The target was a TusA-family sulfurtransferase protein from Shewanella, and the binder was a nanobody, a single antibody domain of 126 residues. Residue numbers simply count along each chain as shown, so they won't match standard antibody numbering.

The target sequence was: MQIFDLKTTRCPEAMIYVRRALSSAISDNFKGDLQLRTIEQSMKRDLPYYLAQLEHSDVKLISAITSPLEESVKERWLEDAEAIEDDLLNIDEQIIFNIKFS

The starting nanobody was: QVQLVESGGGLVQAGDSLRLSCAASGRSLSNRRVAWFRQAPGKEREFVAAIRWSDGSTYYADSVRGRFTISKDNAKNTVNLRMNSLKSEDTAIYYCAASPPFSDSDGRHSFFYAYWGQGTQVTVSS

Structure prediction before any mutation:
Amino acid sequence: MQIFDLKTTRCPEAMIYVRRALSSAISDNFKGDLQLRTIEQSMKRDLPYYLAQLEHSDVKLISAITSPLEESVKERWLEDAEAIEDDLLNIDEQIIFNIKFS
Amino acid sequence: QVQLVESGGGLVQAGDSLRLSCAASGRSLSNRRVAWFRQAPGKEREFVAAIRWSDGSTYYADSVRGRFTISKDNAKNTVNLRMNSLKSEDTAIYYCAASPPFSDSDGRHSFFYAYWGQGTQVTVSS
């Protein structure tokens, strides 16, 4: 239901923002589904590891799906000055994490 | 890295108006959402209002709709919250918050915001 798109943000910033977001959602007693989107491949390992370390029964990683990052999306980010060409060099995929807060 | 400083808080009477300001330094607020949250003693932090910098769209909590107005000033890199018809239940510490650049969300949940000010106290007495 809620989408948090990190776009071209890389680690360490990407995981810093994600840890803050998860902490805040827990603290605010958020209930629902959160979809995190990132091009940062290291998060395939780092986010599931972080969620496992939390040991919160109320927060569950439902899926982690690698999806094509469409050329039209990259073009839109460049047109909107939300990325520069170097940030997208050799970037063809994004990861979509679905997280449930129950 | 963006640093946020709130100002304009104080003690006012019920029915009065007050204007809060949030000044950003370090980096521009362009391409971000900026929001006001508040927390009263013994209560959870709650959303007040947000503005999406790119298109100027605004969002309000039901408790403040029609009384509070959020606005931005591109030249000063600031966001303002004009609070009219203040009530005792508006007493709280008010926090300014900014999202990561270019993030997409509805902007009403605190977990979307990466940068937070220290807060400014608003006290409304009867």
């Amino acid at each position: 239901m809620q989408i948090f798109d990190l776009k071209t943000t890389r680690c360490p910033e990407a995981m810093i923002y994600v840890r803050r977001a998860l902490s805040s959602a827990i603290s605010d007693n958020f209930k629902g589904d959160l979809q995190l989107r990132t091009i940062e491949q290291s998060m395939k390992r780092d986010l599931p590891y972080y969620l496992a370390q939390l040991e919160h029964s109320d927060v569950k990683l439902i899926s982690a799906i690698t999806s094509p990052l469409e050329e039209s999306v990259k073009e839109r980010w460049l047109e909107d000055a939300e990325a520069i060409e170097d940030d997208l060099l050799n970037i063809d995929e994004q990861i979509i994490f679905n997280i449930k807060f129950s | 890295q963006v640093q946020l400083v709130e100002s304009g808080g104080g003690l006012v009477q019920a029915g009065d108006s007050l204007r809060l300001s949030c000044a950003a330094s370090g980096r521009s607020l362009s391409n971000r959402r900026v929001a006001w949250f508040r927390q009263a003693p013994g209560k959870e932090r709650e959303f007040v209002a947000a503005i999406r910098w790119s298109d100027g769209s605004t969002y309000y909590a039901d408790s403040v709709r029609g009384r509070f107005t959020i606005s931005k000033d591109n030249a000063k890199n600031t966001v303002n919250l004009r609070m009219n018809s203040l009530k005792s239940e508006d007493t709280a510490i008010y926090y300014c918050a900014a999202s990561p650049p270019f993030s997409d969300s509805d902007g009403r949940h605190s977990f979307f915001y990466a940068y937070w000010g220290q807060g400014t106290q608003v006290t409304v007495s009867s």

Every pose, contact and gain or loss described here came from computation; none was measured at the bench.

In its modelled pose, the starting design sat on the target almost entirely through CDR3, its longest loop. The surface it covered combined the target's first strand (Q2 to F4), the loop after it (L6, K7), one face of a helix running from Y17 to D28, and nearby F30 and L34. The binder's F111 reached the greasiest part, touching Q2, A21, S24, A25, F30 and L34, with a backbone H-bond to S24. Its F112 lay on Q2 and F4, P100 on F4 and Y17, and F102 near K7 and E82. H109 packed against Q2 and F30, while A114 and Y115 both met Y17. Polar links came from D106 to Q2, S110 to S24 and D28, Y115 to Y17, and the backbone of A114 to R20.

The first candidate carried S28->T + N31->W, both in CDR1. Neither old residue had a steady contact with the target. With S28->T + N31->W, the binder was predicted to hold the target much more firmly, and both edits were carried forward. Yet T28 and W31 made no steady contact either. Elsewhere, the binder's H109 gained an H-bond to Q2, and S110 lost its bond to S24 while keeping the one to D28. Those small shifts don't explain so large a gain, and the two edits were never separated.

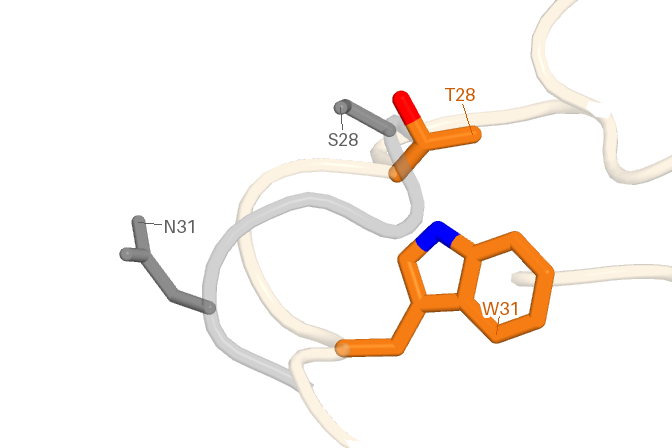
Close-up of S28->T + N31->W, the old binder laid onto the new pose, with old side chains in gray, new ones in orange and target residues, where near enough to be drawn, in blue; none is here. The close-ups each come from a single predicted structure, whose polar contacts are dashed; some don't hold up in repeat predictions, and the text doesn't count them.

Next came F111->Q + A114->S in CDR3. In the incumbent, F111 packed against the target's Q2, A21, A25, F30 and L34, while A114 rested on Y17 and its backbone H-bonded to R20. Here F111->Q + A114->S was examined, and predicted binding was greatly diminished by it. The incumbent stayed, and the model could not place the variant with confidence, so there were no new contacts to read. A likely factor is that glutamine put a polar group where an aromatic ring had met mostly nonpolar side chains, though the share owed to A114->S is unknown.

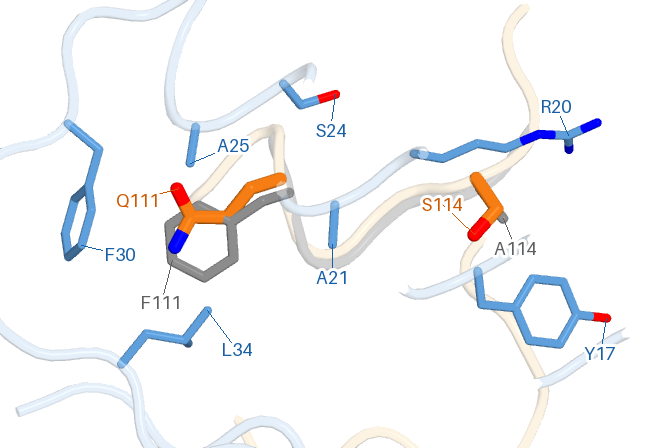
Close-up of F111->Q + A114->S, the variant laid onto the earlier design's pose, with target residues including Y17, A21, A25, F30 and L34.

Another candidate paired S103->D + S110->E, also in CDR3. S103 had no steady contact, and S110 H-bonded to the target's D28. The binder was changed by S103->D + S110->E, and what followed for predicted binding was severe impairment. The incumbent was kept, and no reliable pose emerged. Glutamate at 110 would have brought negative charge towards D28, also negative, so repulsion is a plausible cause; the part played by S103->D can't be told apart.

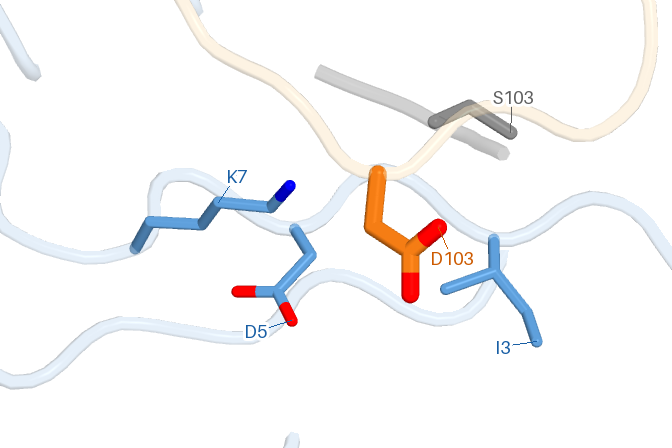
Close-up of S103->D, with target residues I3, D5 and K7.

F112->L + A114->L was tried next. F112 packed on the target's F4, and A114 held its place on Y17 with the backbone H-bond to R20. For this binder, F112->L + A114->L was predicted to hinder binding badly, and neither edit was kept. The interface was not confidently modelled. Leucine is greasy but has no aromatic ring to set against F4, and it is much bulkier than alanine beside Y17; either change, or both, could have been responsible.

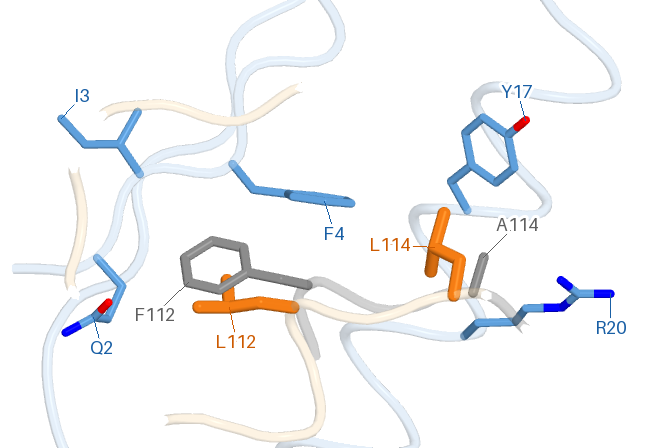
Close-up of F112->L + A114->L, with target residues Q2, I3, F4, Y17 and R20.

The following candidate was F102->A + Y115->H. F102 packed on the target's F4, L6 and Y17, and Y115 both packed on Y17 and H-bonded to it. Note: F102->A + Y115->H was expected to weaken the complex with the target, and by a wide margin. The incumbent remained, and the variant's pose was too uncertain to interpret. Alanine removed nearly all of a large side chain that had covered three target residues, which probably hurt, but the effect of Y115->H was not isolated.

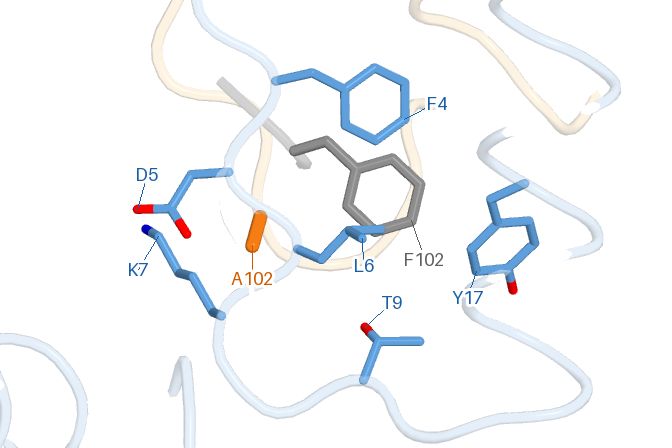
Close-up of F102->A, with target residues F4, D5, L6, K7, T9 and Y17.

F111->Y was then tested alone. F111 still packed on the target's Q2, A21, A25, F30 and L34. Next to the incumbent, the F111->Y variant was predicted to bind the target far worse, so F111 stayed. No trustworthy pose was found. Tyrosine keeps the ring and adds a single hydroxyl, so the likely trouble is that extra polar group, or the room it needs, among mostly nonpolar neighbors.

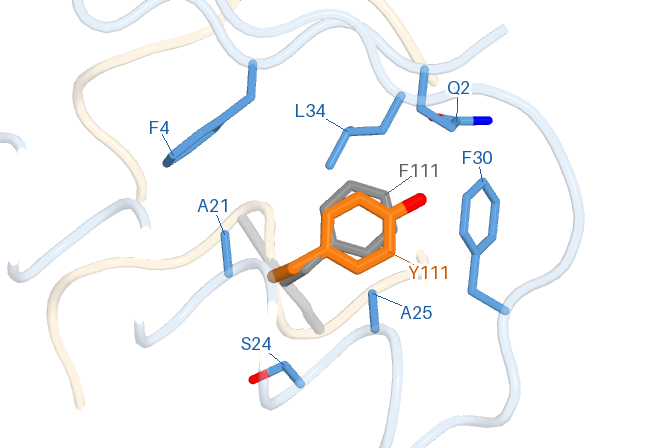
Close-up of F111->Y, with target residues Q2, F4, A21, S24, A25, F30 and L34.

P101->Y + A114->G followed. P101 only grazed the target's E82, while A114 packed on Y17 and its backbone H-bonded to R20. With P101->Y + A114->G, the binder was predicted to hold the target much less firmly, and the incumbent was unchanged. Its placement could not be modelled with confidence. Both edits may have altered the loop itself, since proline is rigid and glycine flexible, but the contacts don't show which mattered.

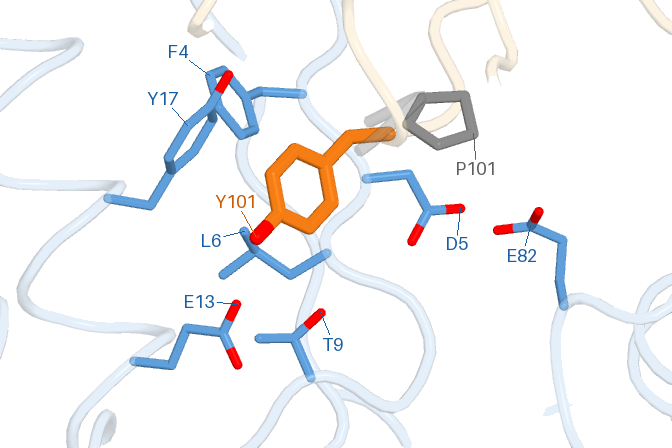
Close-up of P101->Y, with target residues F4, D5, L6, T9, E13, Y17 and E82.

The next candidate joined CDR1 and CDR3 with R32->Y + S103->R. Neither R32 nor S103 had a steady contact in the incumbent. Here R32->Y + S103->R was examined, and predicted binding was strongly diminished by it. Both edits were dropped, and again the model gave no dependable interface. The pair took a positive charge from position 32 and put one at 103, near the target's K7, which is itself positive. That may have mattered, but the old contacts give little to go on.

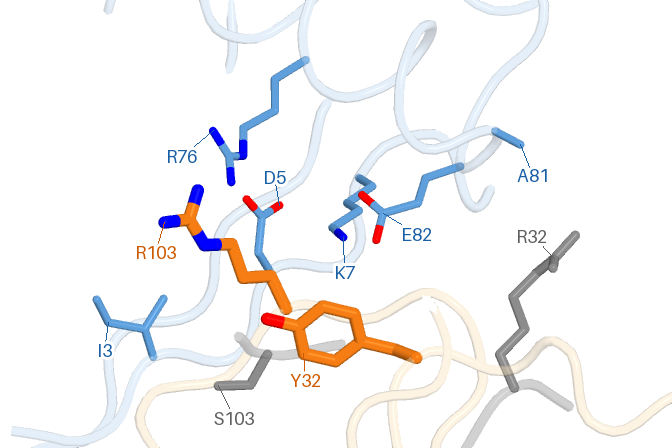
Close-up of R32->Y + S103->R, with target residues I3, D5, K7, R76, A81 and E82.

F112->Y was examined by itself. F112 packed on the target's F4. The binder was changed by F112->Y, and what followed for predicted binding was a plain enhancement, so Y112 entered the incumbent. It packed on Q2, I3 and F4, and its side chain also H-bonded to Q2 and to the backbone of I3. The probable reason is that tyrosine kept the aromatic ring against F4 while its hydroxyl found polar partners along the target's edge.

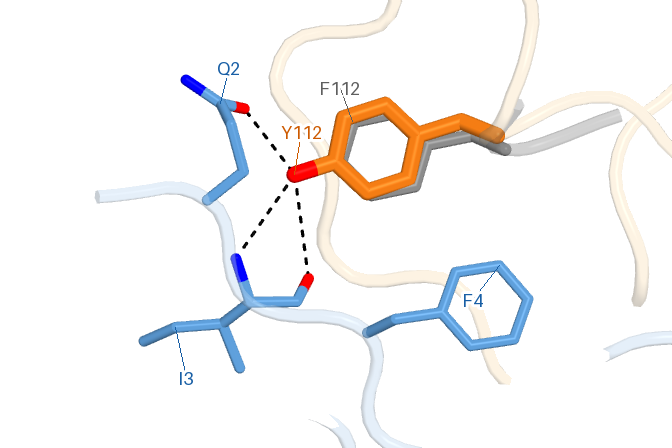
Close-up of F112->Y, with target residues Q2, I3 and F4.

F102->L + Y112->E came next. In the updated incumbent, F102 packed on the target's F4, L6, K7 and Y17, with a backbone H-bond to K7, and Y112 made the contacts just described. For this binder, F102->L + Y112->E was predicted to hinder binding severely. The incumbent held its place, and the variant gave no settled pose. Both edits removed an aromatic ring, and glutamate also set a charge beside F4 and I3, so lost packing is a fair guess without assigning blame to either.

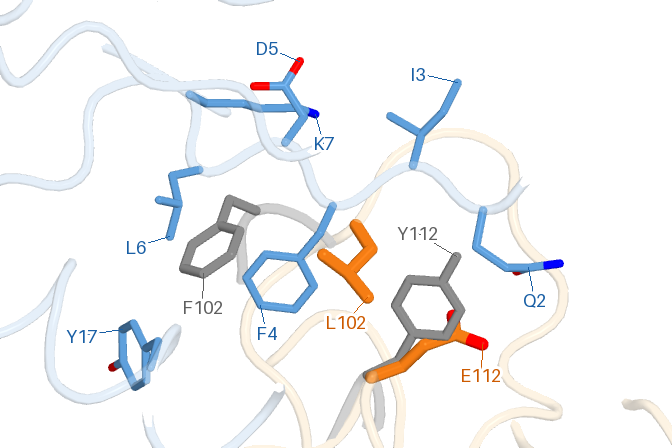
Close-up of F102->L + Y112->E, the variant laid onto the earlier design's pose, with target residues Q2, I3, F4, D5, L6, K7 and Y17.

Position 111 was tested again with F111->H alone. F111 packed on the target's Q2, A21, A25, F30 and L34 as before. Note: F111->H was expected to weaken the complex with the target considerably, and the phenylalanine was retained. No firm set of contacts came out of the model. Histidine is aromatic but more polar and somewhat smaller, so it probably suited these largely nonpolar neighbors less well.

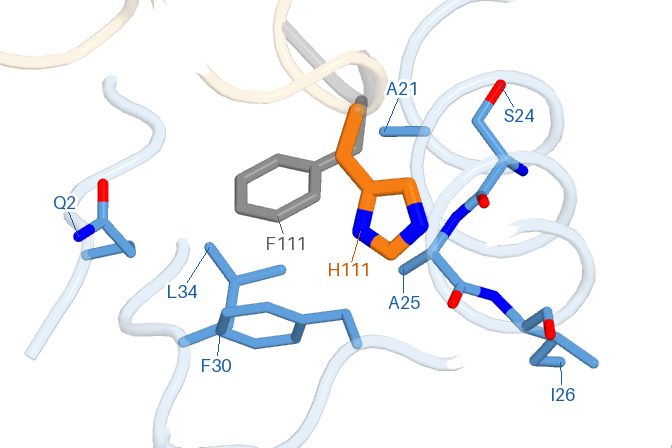
Close-up of F111->H, the variant laid onto the earlier design's pose, with target residues Q2, A21, S24, A25, I26, F30 and L34.

Another double candidate was F102->W + Y112->R. F102 covered the target's F4, L6, K7 and Y17 and H-bonded to K7 through its backbone; Y112 packed on Q2, I3 and F4 and H-bonded to Q2 and the I3 backbone. Next to the incumbent, the F102->W + Y112->R variant was predicted to bind the target far worse, and it was set aside. Its position on the target stayed unclear. Arginine replaced a ring with a flexible charged chain, a likely handicap against F4, while the larger tryptophan may or may not have added to the harm.

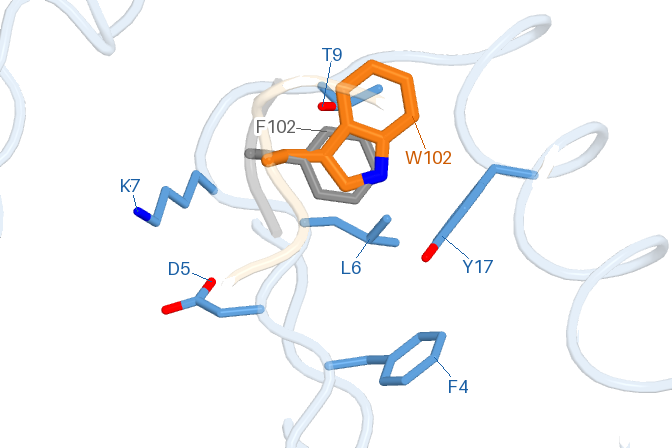
Close-up of F102->W, with target residues F4, D5, L6, K7, T9 and Y17.

R32->K + S103->V was the next pair. By now R32 formed a salt bridge with the target's E82, although it also lay near the like-charged K7; S103 had no steady contact. With R32->K + S103->V, the binder was predicted to hold the target more firmly, a plain gain, and both edits joined the incumbent. K32 kept the salt bridge to E82 and the closeness to K7, and V103 had no steady contact. The contacts therefore don't explain the gain, nor say which edit supplied it.

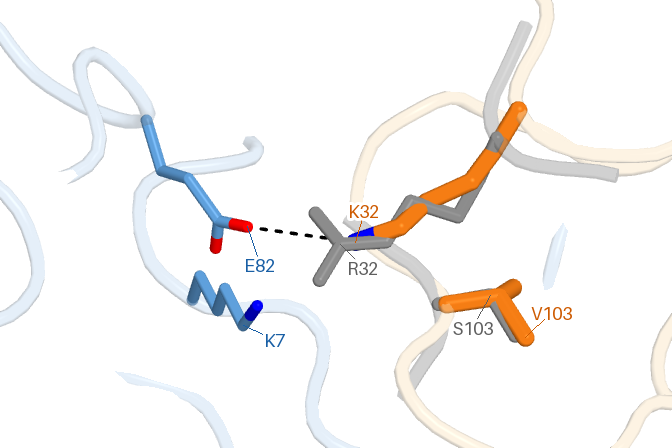
Close-up of R32->K + S103->V, with target residues K7 and E82.

F102->N + S110->P followed. F102 packed on the target's F4, L6, K7 and Y17 and made its backbone H-bond to K7, while S110 H-bonded to D28. Here F102->N + S110->P was examined, and predicted binding was greatly diminished by it. The incumbent stood. This time there was a pose to inspect: N102 touched only E82, and P110 merely brushed S24 and D28. The binder's V103 moved onto F4, but E44 lost its H-bond to N29 and Y115 its H-bond to Y17. Swapping a large ring for a small polar side chain, and a hydroxyl for none, probably cost contacts at both sites.

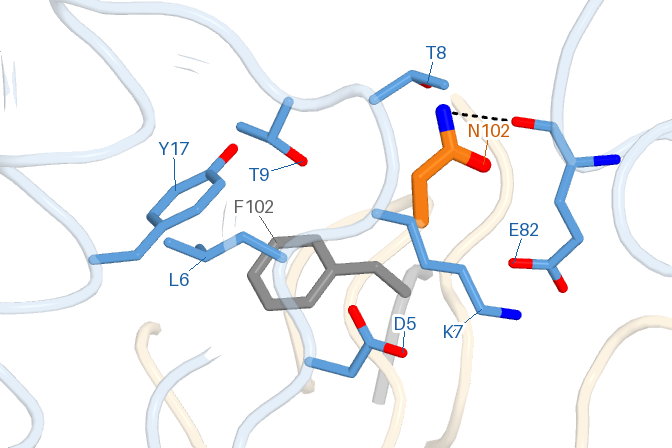
Close-up of F102->N, with target residues D5, L6, K7, T8, T9, Y17 and E82.

Y112->M was tried alone. Y112 packed on the target's Q2, I3 and F4 and H-bonded to Q2 and the backbone of I3. The binder was changed by Y112->M, and what followed for predicted binding was severe impairment, so Y112 remained. M112 only skimmed Q2 and F4, and both side-chain H-bonds were gone. The binder's F102 also lost its backbone H-bond to K7, and E44 its link to N29. Methionine is greasy but has neither ring nor hydroxyl, which likely accounts for much of the loss.

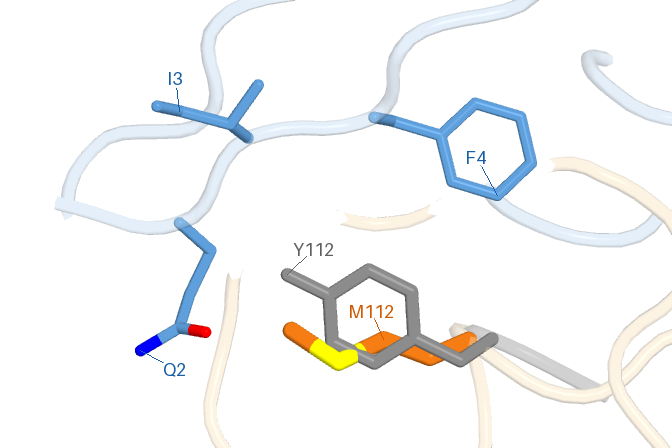
Close-up of Y112->M, with target residues Q2, I3 and F4.

K32->I + F102->Y came after that. K32 held its salt bridge to the target's E82, and F102 packed on F4, L6, K7 and Y17 with its backbone H-bond to K7. For this binder, K32->I + F102->Y was predicted to hinder binding severely, and the incumbent was kept. I32 hardly met E82. Y102 still packed on F4, L6 and Y17 but lost its contacts with K7, and the binder's D104 lost its salt bridge to K7. Isoleucine carries no charge to pair with E82, a probable part of the cost, though F102->Y may have contributed.

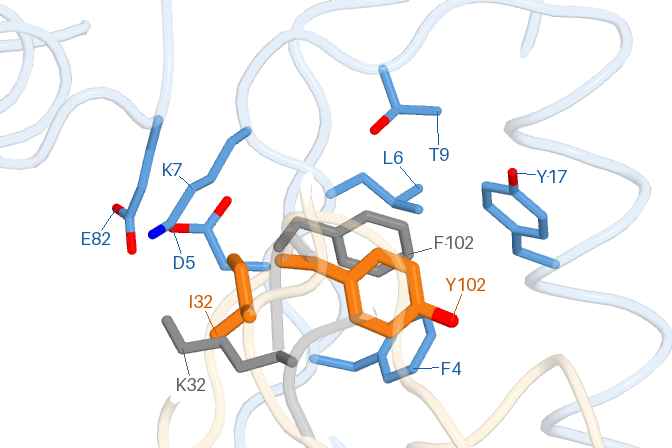
Close-up of K32->I + F102->Y, with target residues F4, D5, L6, K7, T9, Y17 and E82.

In S110->M + A114->I, S110 had been H-bonded to the target's D28, and A114 had packed on Y17 with its backbone bonded to R20. Note: S110->M + A114->I was expected to weaken the complex with the target by a large margin. Neither edit was adopted, and no convincing pose was returned. Methionine can't replace serine's hydroxyl near D28, and isoleucine is bulkier than alanine beside Y17; the two effects can't be separated.

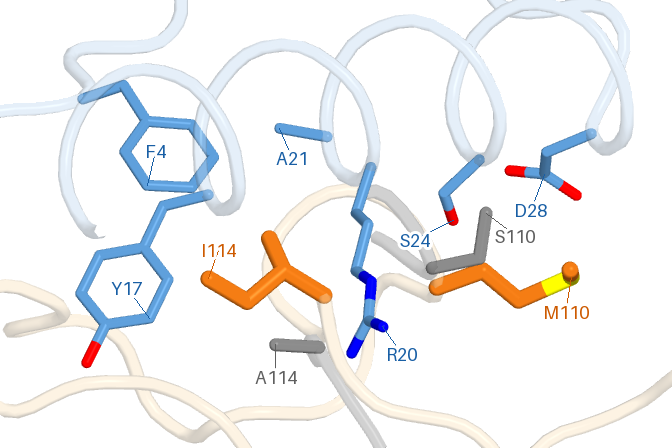
Close-up of S110->M + A114->I, with target residues F4, Y17, R20, A21, S24 and D28.

F102->M + F111->W changed two of the large aromatic residues together. F102 had its usual contacts with the target's F4, L6, K7 and Y17, and F111 packed on Q2, A21, A25, F30 and L34. Next to the incumbent, the F102->M + F111->W variant was predicted to bind the target far worse. W111 still touched Q2, A21, A25 and L34 and added F4 and S24, but lost F30. M102 gave up all its former partners for E82. The displacement of residue 102 looks like the clearer loss, though tryptophan's extra bulk may also have disturbed the fit.

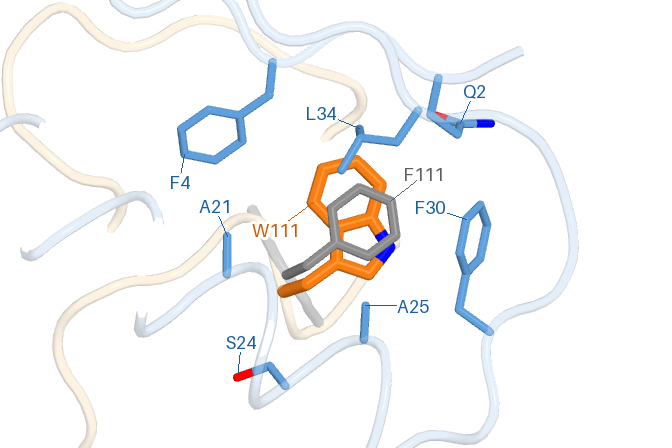
Close-up of F111->W, with target residues Q2, F4, A21, S24, A25, F30 and L34.

That was the last candidate, so the overall best was the incumbent set by R32->K + S103->V. It differed from the start by S28->T, N31->W, R32->K, S103->V and F112->Y, and was predicted to bind far better than the starting design, with a confidently modelled interface.

The final sequence was: QVQLVESGGGLVQAGDSLRLSCAASGRTLSWKRVAWFRQAPGKEREFVAAIRWSDGSTYYADSVRGRFTISKDNAKNTVNLRMNSLKSEDTAIYYCAASPPFVDSDGRHSFYYAYWGQGTQVTVSS

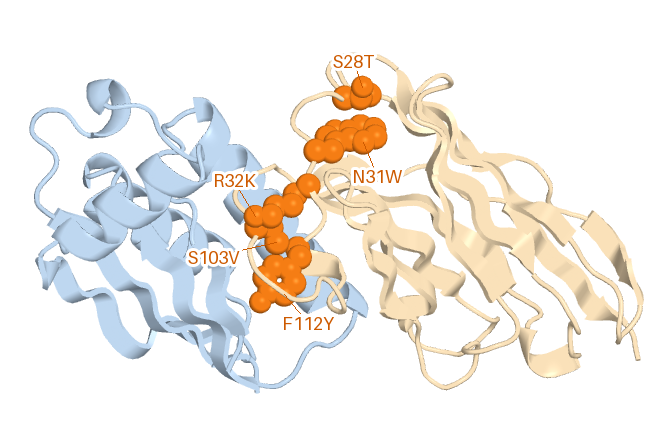
The whole final complex, with the target in pale blue, the binder in pale orange and the side chains that differ from the start as orange spheres.

For this target, the predictions favor a binder whose CDR3 brings several aromatic side chains to the first strand and the neighboring helix. Position 111 carries the clearest lesson: phenylalanine suited the patch formed by Q2, A21, A25, F30 and L34, and tyrosine and histidine each did far worse alone. Glutamine and tryptophan also failed there, but in company with other edits.

At 112, the favored side chain is tyrosine, which combines a ring for F4 with H-bonds to Q2 and the I3 backbone. It beat phenylalanine directly, and methionine alone was far worse. Leucine, glutamate and arginine fared badly too, though only in pairs.

At 102, phenylalanine is the safest choice against F4, L6, K7 and Y17. Alanine, leucine, tryptophan, asparagine, tyrosine and methionine all came with large losses, but never alone, so the case is consistent rather than proven. The same caution applies to small alanine at 114, where serine, glycine, leucine and isoleucine all failed in pairs, and to serine at 110, whose hydroxyl reaches D28.

Around the rim, charge should complement the target: a positive residue at 32 for E82, D104 for K7, and R45 for D28. Lysine at 32 and valine at 103 were favored together, as were threonine at 28 and tryptophan at 31, without contacts that explain why. What the predictions advise against is putting polar or charged groups into the patch under F111, giving up the rings at 102 and 112, or adding negative charge near D28.